# Fitting a nanobody to the helices of RecN

How do you get a grip on a helical surface crowded with charged and polar side chains? Those groups are already comfortable in water, so a binder has to repay each one it covers, while finding enough nonpolar surface to lean on. That is the problem posed by our target, the DNA repair ATPase RecN from Bacillaceae, whose sequence here may be a single domain.

The target: MSTKSDLIYEQLRSLYYQVTSFYNELNKYQSQYDKQISEIYHELERVELNHVNAYEYALKLQDVLRKRRVVKDELARLQPVRNYVNETFNELQKQIDRVISKSNEIRKSLNVTLSISEVLKASE

Our starting binder, a 119-residue nanobody: QVQLVESGGGLVQAGGSLRLSCAASGSTFGFLSDGWYRQAPGKQRELVATIGSLGLREYADSVKGRFTISRDNAKNTVYLQMNSLKPEDTAVYYCRHEKAGFYGVEDYWGQGTQVTVSS

Numbering runs sequentially along each chain, without an antibody scheme. Every structure and every shift in binding you will hear about is computed, and none is confirmed by measurement. We compare each design with the parent, the best one so far. At the outset, the model cannot place the nanobody on the target with confidence.

## S53Q

We begin in CDR2 with S53Q, which is predicted to bind on par with the parent. Q53 makes a backbone hydrogen bond to target E25, but the parent offers no reliable pose for comparison. We keep serine.

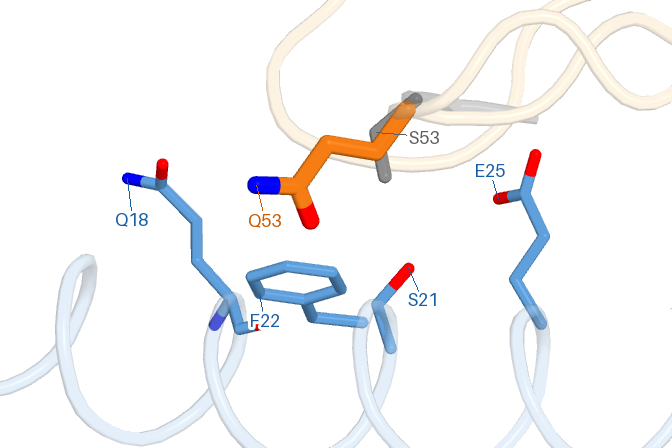
S53Q near target Q18, S21, F22 and E25, with the old side chain gray, the new one orange and target residues blue. Each close-up shows one of several predicted models, with close polar atoms joined by dashes; some don't hold up in repeat predictions, and the text doesn't count them.

## G104R

Next we model G104R, in CDR3, and it appears to leave binding unaffected. Neither version docks convincingly, so we cannot say what the added bulk and charge meet. Glycine stays.

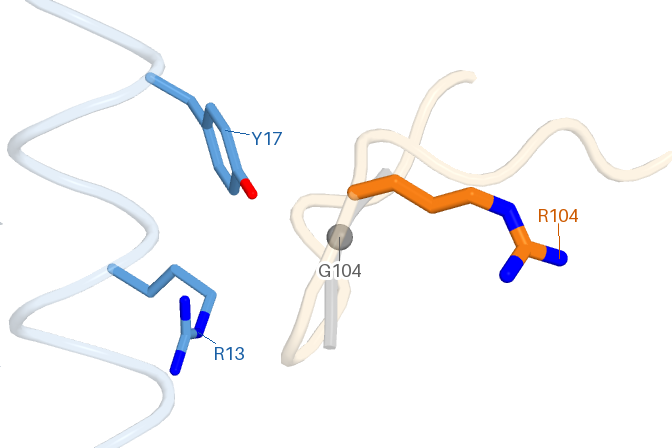
G104R with target R13 and Y17.

## G52S

A quick look at G52S, in CDR2: it is predicted to hurt binding. The placement is uncertain before and after. Perhaps the loop needs glycine's flexibility, but no contacts explain the result, and we drop the change.

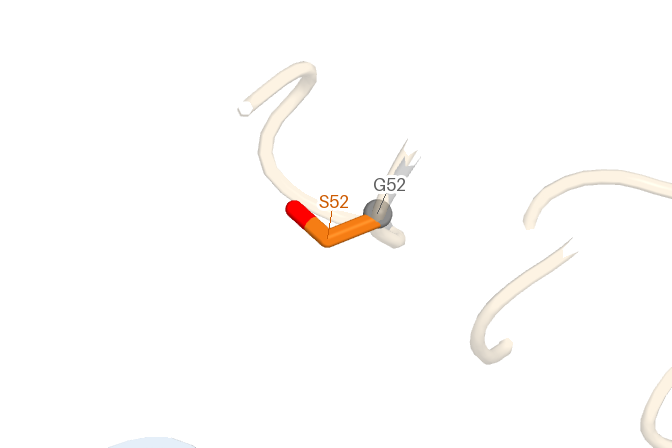
G52S, with the old binder laid onto the new pose and no target residue close enough to draw.

## F102L

If the binder is given F102L, in CDR3, it is predicted to bind better. Now we have a pose to read: L102 rests against target Y9 and makes a backbone hydrogen bond to R13. Leucine is still hydrophobic, but smaller and more pliable than phenylalanine, and may fit this spot more easily. This becomes the parent.

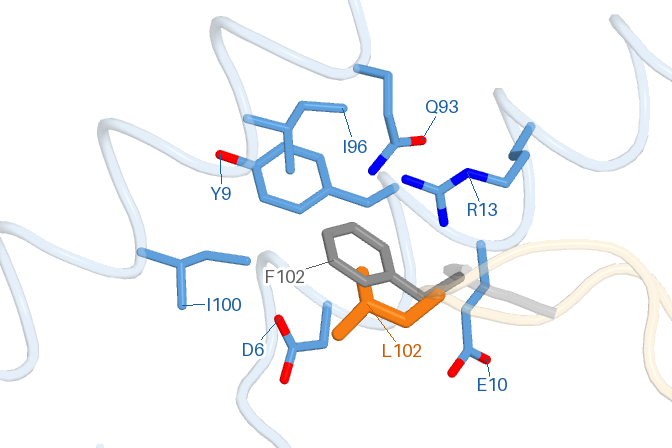
F102L among target residues including D6, Y9, R13 and I100.

## F31Q + S53N + L102Y

With F31Q + S53N + L102Y built in, the target should find a much looser partner, according to the model. In the parent, F31 in CDR1 lies against target Q18 and bonds to it through the backbone. Binder S53 hydrogen-bonds to target S21 and E25 and touches F22, while L102 holds on to Y9 and R13. With all three loops altered, the pose becomes unreliable. We cannot single out a culprit, and the parent stands.

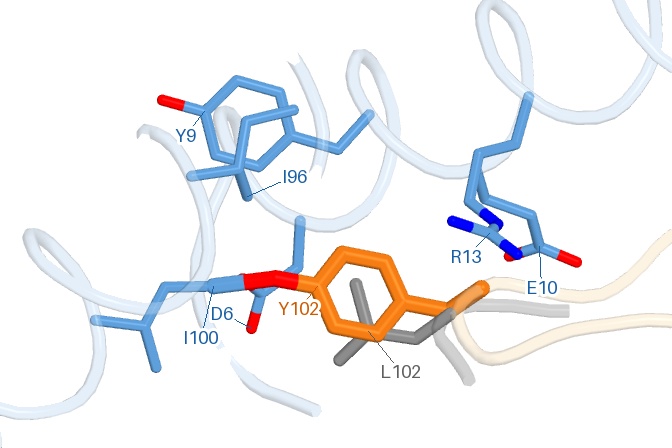
The L102Y change of this design, near target Y9, R13, I96 and I100.

## S53K

The complex bearing S53K is predicted to be looser than the parent's. You might expect lysine to pair with target E25, but only the backbone bond to it survives. Serine's side-chain bonds to S21 and E25 go, along with its contact with F22. Elsewhere, binder G55 gains a backbone bond to E25 and F31 loses its own to Q18. The charge apparently does not repay what the hydroxyl provided, so we keep serine.

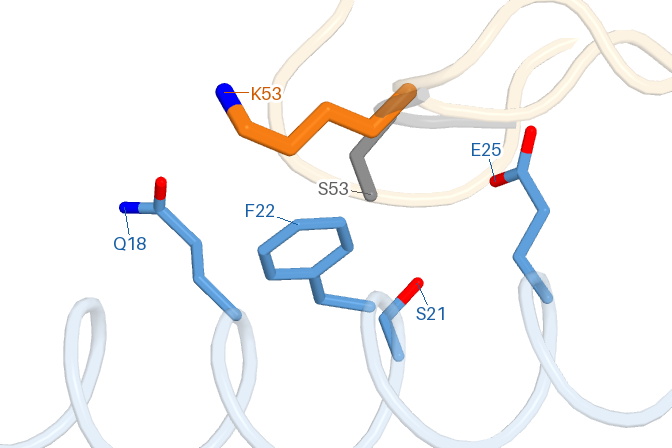
S53K with target Q18, S21, F22 and E25.

## F31Y

Now F31Y: predicted to be a looser binder than the parent. The ring still lies against target Q18, but the backbone bond to that residue disappears, although binder G55 picks one up to E25. The added hydroxyl finds no partner and may nudge the loop out of position. We set it aside.

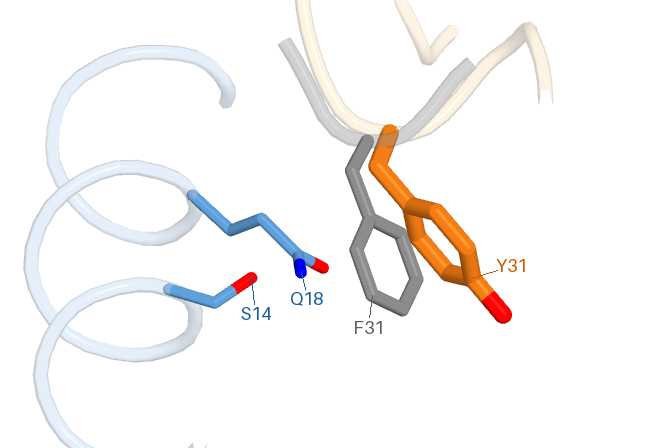
F31Y beside target S14 and Q18.

## F31I + E58I + G101L

Here we model F31I + E58I + G101L, and it appears to impair binding severely. In the parent, F31 engages target Q18, E58 in CDR2 forms a salt bridge with target K28, and G101 in CDR3 makes a backbone bond to target R13. Afterwards there is no trustworthy pose. Losing a charge pair or crowding a glycine position could each be costly, but we cannot separate the effects. None is kept.

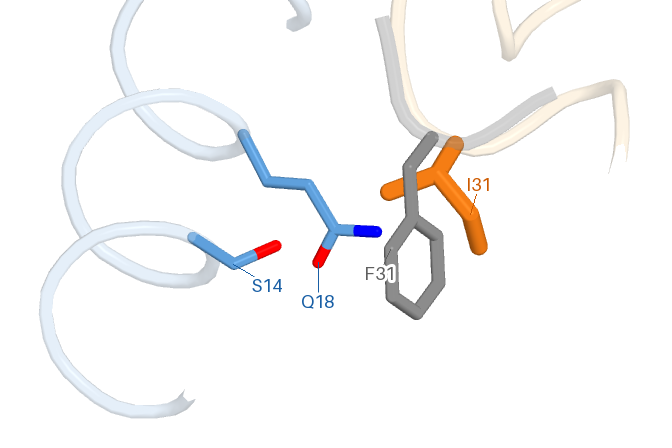
The F31I change of this design, beside target S14 and Q18.

## S53Y

On to S53Y, which seems to hurt predicted binding. Tyrosine lies against target Q18 and F22 and keeps the backbone bond to E25, but gives up serine's side-chain bonds to S21 and E25. As with lysine, what the larger residue brings apparently falls short of what it displaces. The parent is unchanged.

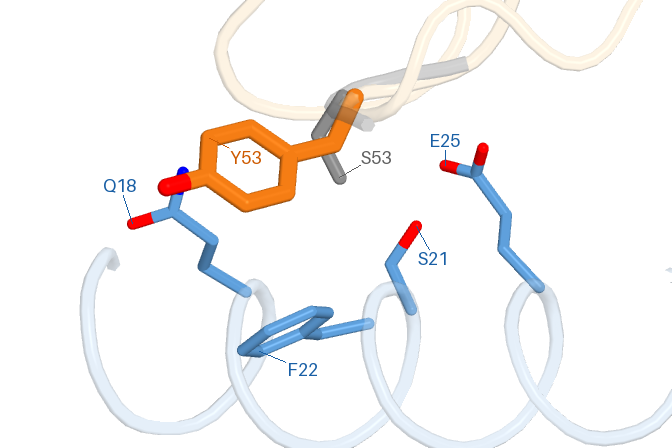
S53Y with target Q18, S21, F22 and E25.

## Y103R

Give the binder Y103R, in CDR3, and it is expected to bind no differently. Tyrosine only grazes target R13, and arginine does the same. So little contact may explain why even a like charge goes unpunished. We stay with tyrosine.

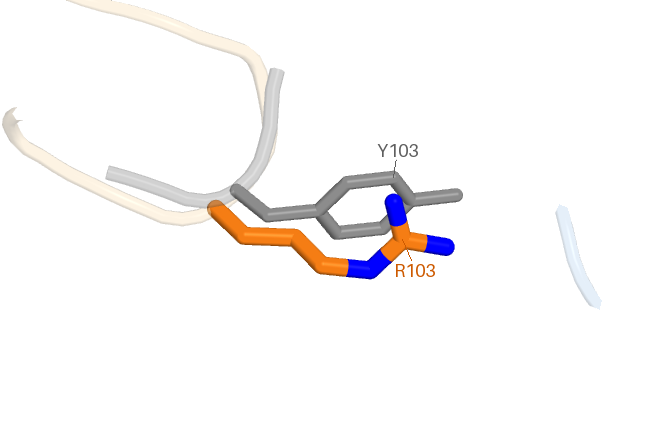
Y103R, with no target residue close enough to draw.

## S33G + G101T + L102Y

Engineer in S33G + G101T + L102Y, and the target is expected to find a far looser partner. Binder S33, in CDR1, has no lasting target contact to lose. But G101 and L102 both make backbone bonds to target R13, and L102 leans on Y9. The new design cannot be placed reliably. Crowding in CDR3 is plausible, though glycine could also loosen CDR1. We discard all three.

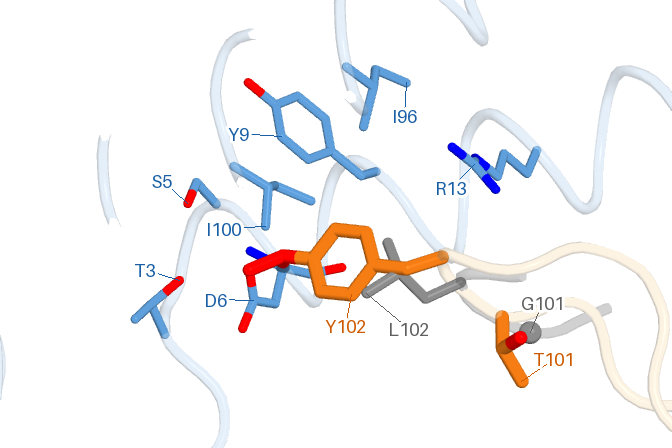
The L102Y and G101T changes, near target residues including D6, Y9, R13 and I100.

## L32I

With L32I, in CDR1, the modelled complex is likely looser than the parent's. Leucine nestles against target Y17 and Q18, whereas isoleucine only brushes Y17 and S21. Binder F31 also loses its backbone bond to Q18, and S53 its side-chain bond to E25. Leucine and isoleucine are isomers, so shape is the probable cause: branching next to the backbone seems to fit poorly. Leucine stays.

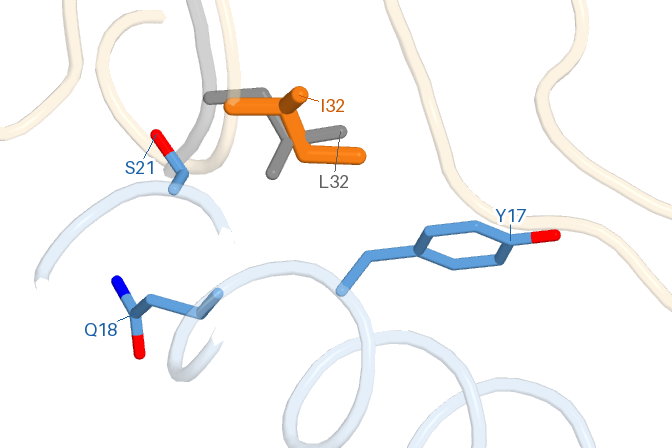
L32I with target Y17, Q18 and S21.

## A100G

Then A100G, in CDR3: computed to be looser than the parent. Alanine sits against target S14 and Y17. Glycine makes a backbone bond to S14 but loses that snug contact. A single methyl group appears to fill useful space, and it may steady the loop too. We keep alanine.

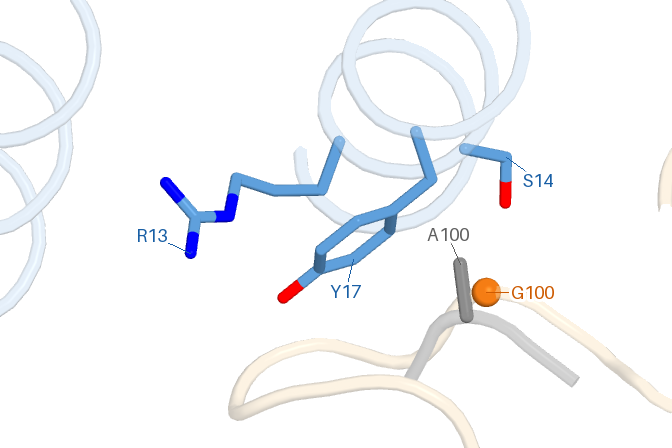
A100G with target R13, S14 and Y17.

## F31Y + S53M + L56W

We model F31Y + S53M + L56W, and it appears to enhance binding. In CDR2, W56 keeps leucine's backbone bonds to target E25 and Y29 and its contacts with E25, K28 and Y29, then reaches on to Q32. Binder M53 retains only the backbone bond to E25, and Y31 touches Q18 without its backbone bond.

Remember that F31Y alone is predicted to hurt this same parent. Tryptophan's broad ring, spread along the helix, is an attractive explanation for the gain, but neither it nor methionine is tested alone. All three changes go into the new parent.

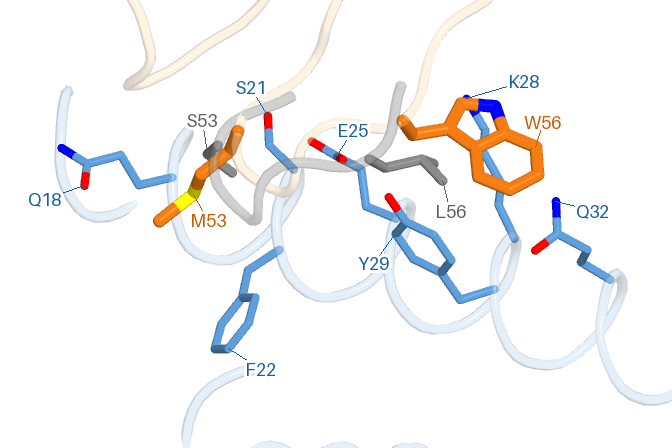
The L56W and S53M changes, along target residues including F22, E25, K28, Y29 and Q32.

## L32M + L102Y + G104T

A look at L32M + L102Y + G104T: the model suggests it hurts binding. Binder M32 keeps target Y17 and Q18 and adds S21, while T104 skims Y17 and loses glycine's faint contact with R13. Binder Y102 touches R13 and I100 and hydrogen-bonds to D97, but gives up leucine's contacts with D6 and Y9 and its backbone bond to R13.

Nearby, binder K99 gains a salt bridge with E10 and Y103 a backbone bond to Y17, while G101 loses its bond to R13. The rearranged CDR3 may cost more than it gains, though we cannot blame any one change. The parent stands.

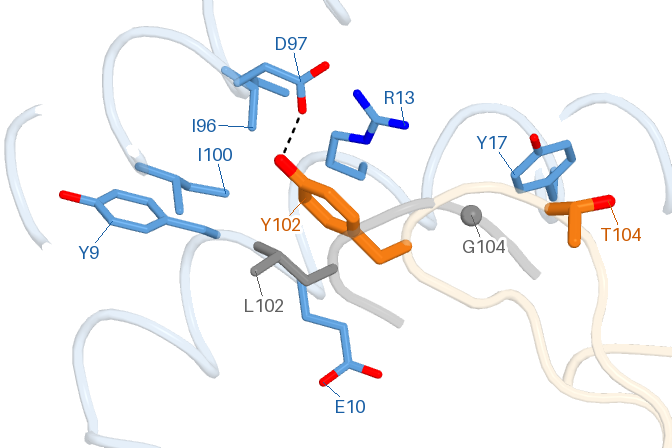
The L102Y and G104T changes, near target residues including Y9, R13, Y17, D97 and I100.

## F29S

If the binder is given F29S, in CDR1, it is predicted to bind better. Phenylalanine has no steady target contact, and serine merely grazes E10, so look at the rest of the interface. Binder Y31 trades its side-chain contact with Q18 for a backbone bond, M53 settles against Q18, and G55 gains a backbone bond to target Y29, although G101 loses its bond to R13. Removing an idle ring may let the loops reseat. This is our new parent.

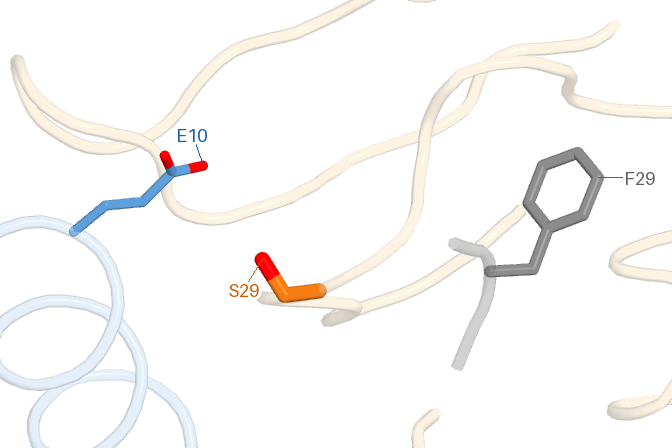
F29S near target E10, with the old binder laid onto the new pose.

## S29N

With S29N built in, the target is expected to find an unchanged partner. Asparagine brushes target Q11 and S14 as well as E10, but holds none firmly. Either small polar residue seems acceptable at this edge, and we keep serine.

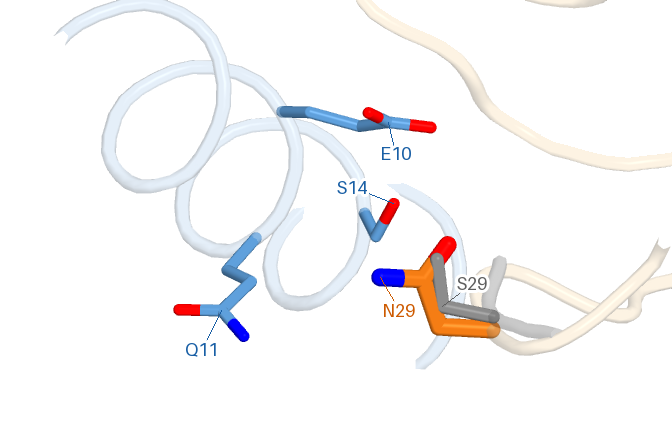
S29N near target E10, Q11 and S14.

## A100D

The complex bearing A100D is predicted to be far looser than the parent's. Alanine fits against target S14 and Y17, with a backbone bond to S14 in this parent. With aspartate, the model no longer settles on a pose. A larger, charged group probably pays heavily for shedding water in this tight spot, and target E10 nearby may repel it. Alanine stays.

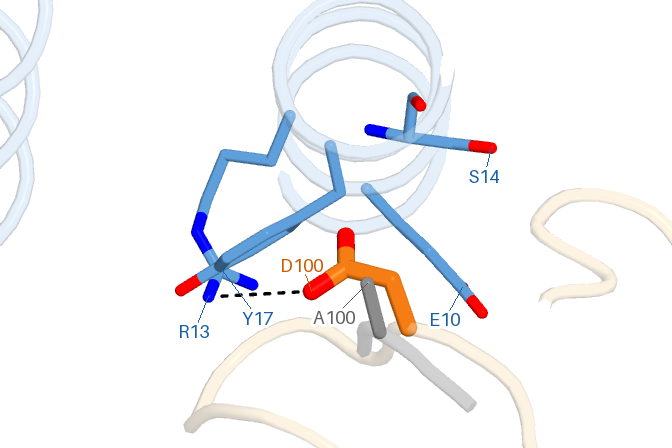
A100D with target E10, R13, S14 and Y17.

## What this target wants

The best design carries F29S + F31Y + S53M + L56W + F102L. It is predicted to bind far better than the start, with moderate confidence in the modelled interface.

Its sequence: QVQLVESGGGLVQAGGSLRLSCAASGSTSGYLSDGWYRQAPGKQRELVATIGMLGWREYADSVKGRFTISRDNAKNTVYLQMNSLKPEDTAVYYCRHEKAGLYGVEDYWGQGTQVTVSS

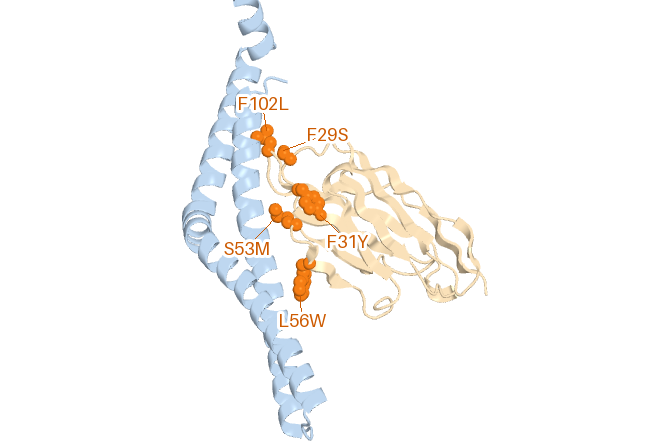
The whole final complex, with the target pale blue, the binder pale orange and side chains that differ from the start as orange spheres.

So what do the predictions favor? In CDR3, they favor compact nonpolar side chains: alanine at 100 against target S14 and Y17, and leucine at 102 against target D6 and I100, with a backbone bond to R13. Binder Y103 and V105 add contact with target I100 and Y17, respectively.

In CDR1, they favor leucine at 32 against target Y17 and Q18, and a small polar residue at 29. Binder Y31 bonds to Q18 through the backbone.

In CDR2, they favor hydrophobic side chains supported by backbone bonds to target E25 and Y29. Binder M53 meets Q18, L54 covers F22, E25 and L26, and W56 stretches from E25 to Q32, though M53 and W56 earn their place only in a group with Y31. Salt bridges flank the interface, from binder K99 to target E10 and from binder E58 to target K28.

The predictions argue against glycine or aspartate at binder position 100, isoleucine at 32, lysine or tyrosine at 53, and serine at 52. Be wary, too, of aromatic rings at 102 and of replacing G101, although tyrosine at 102 and the replacements at 101 are seen only alongside other changes.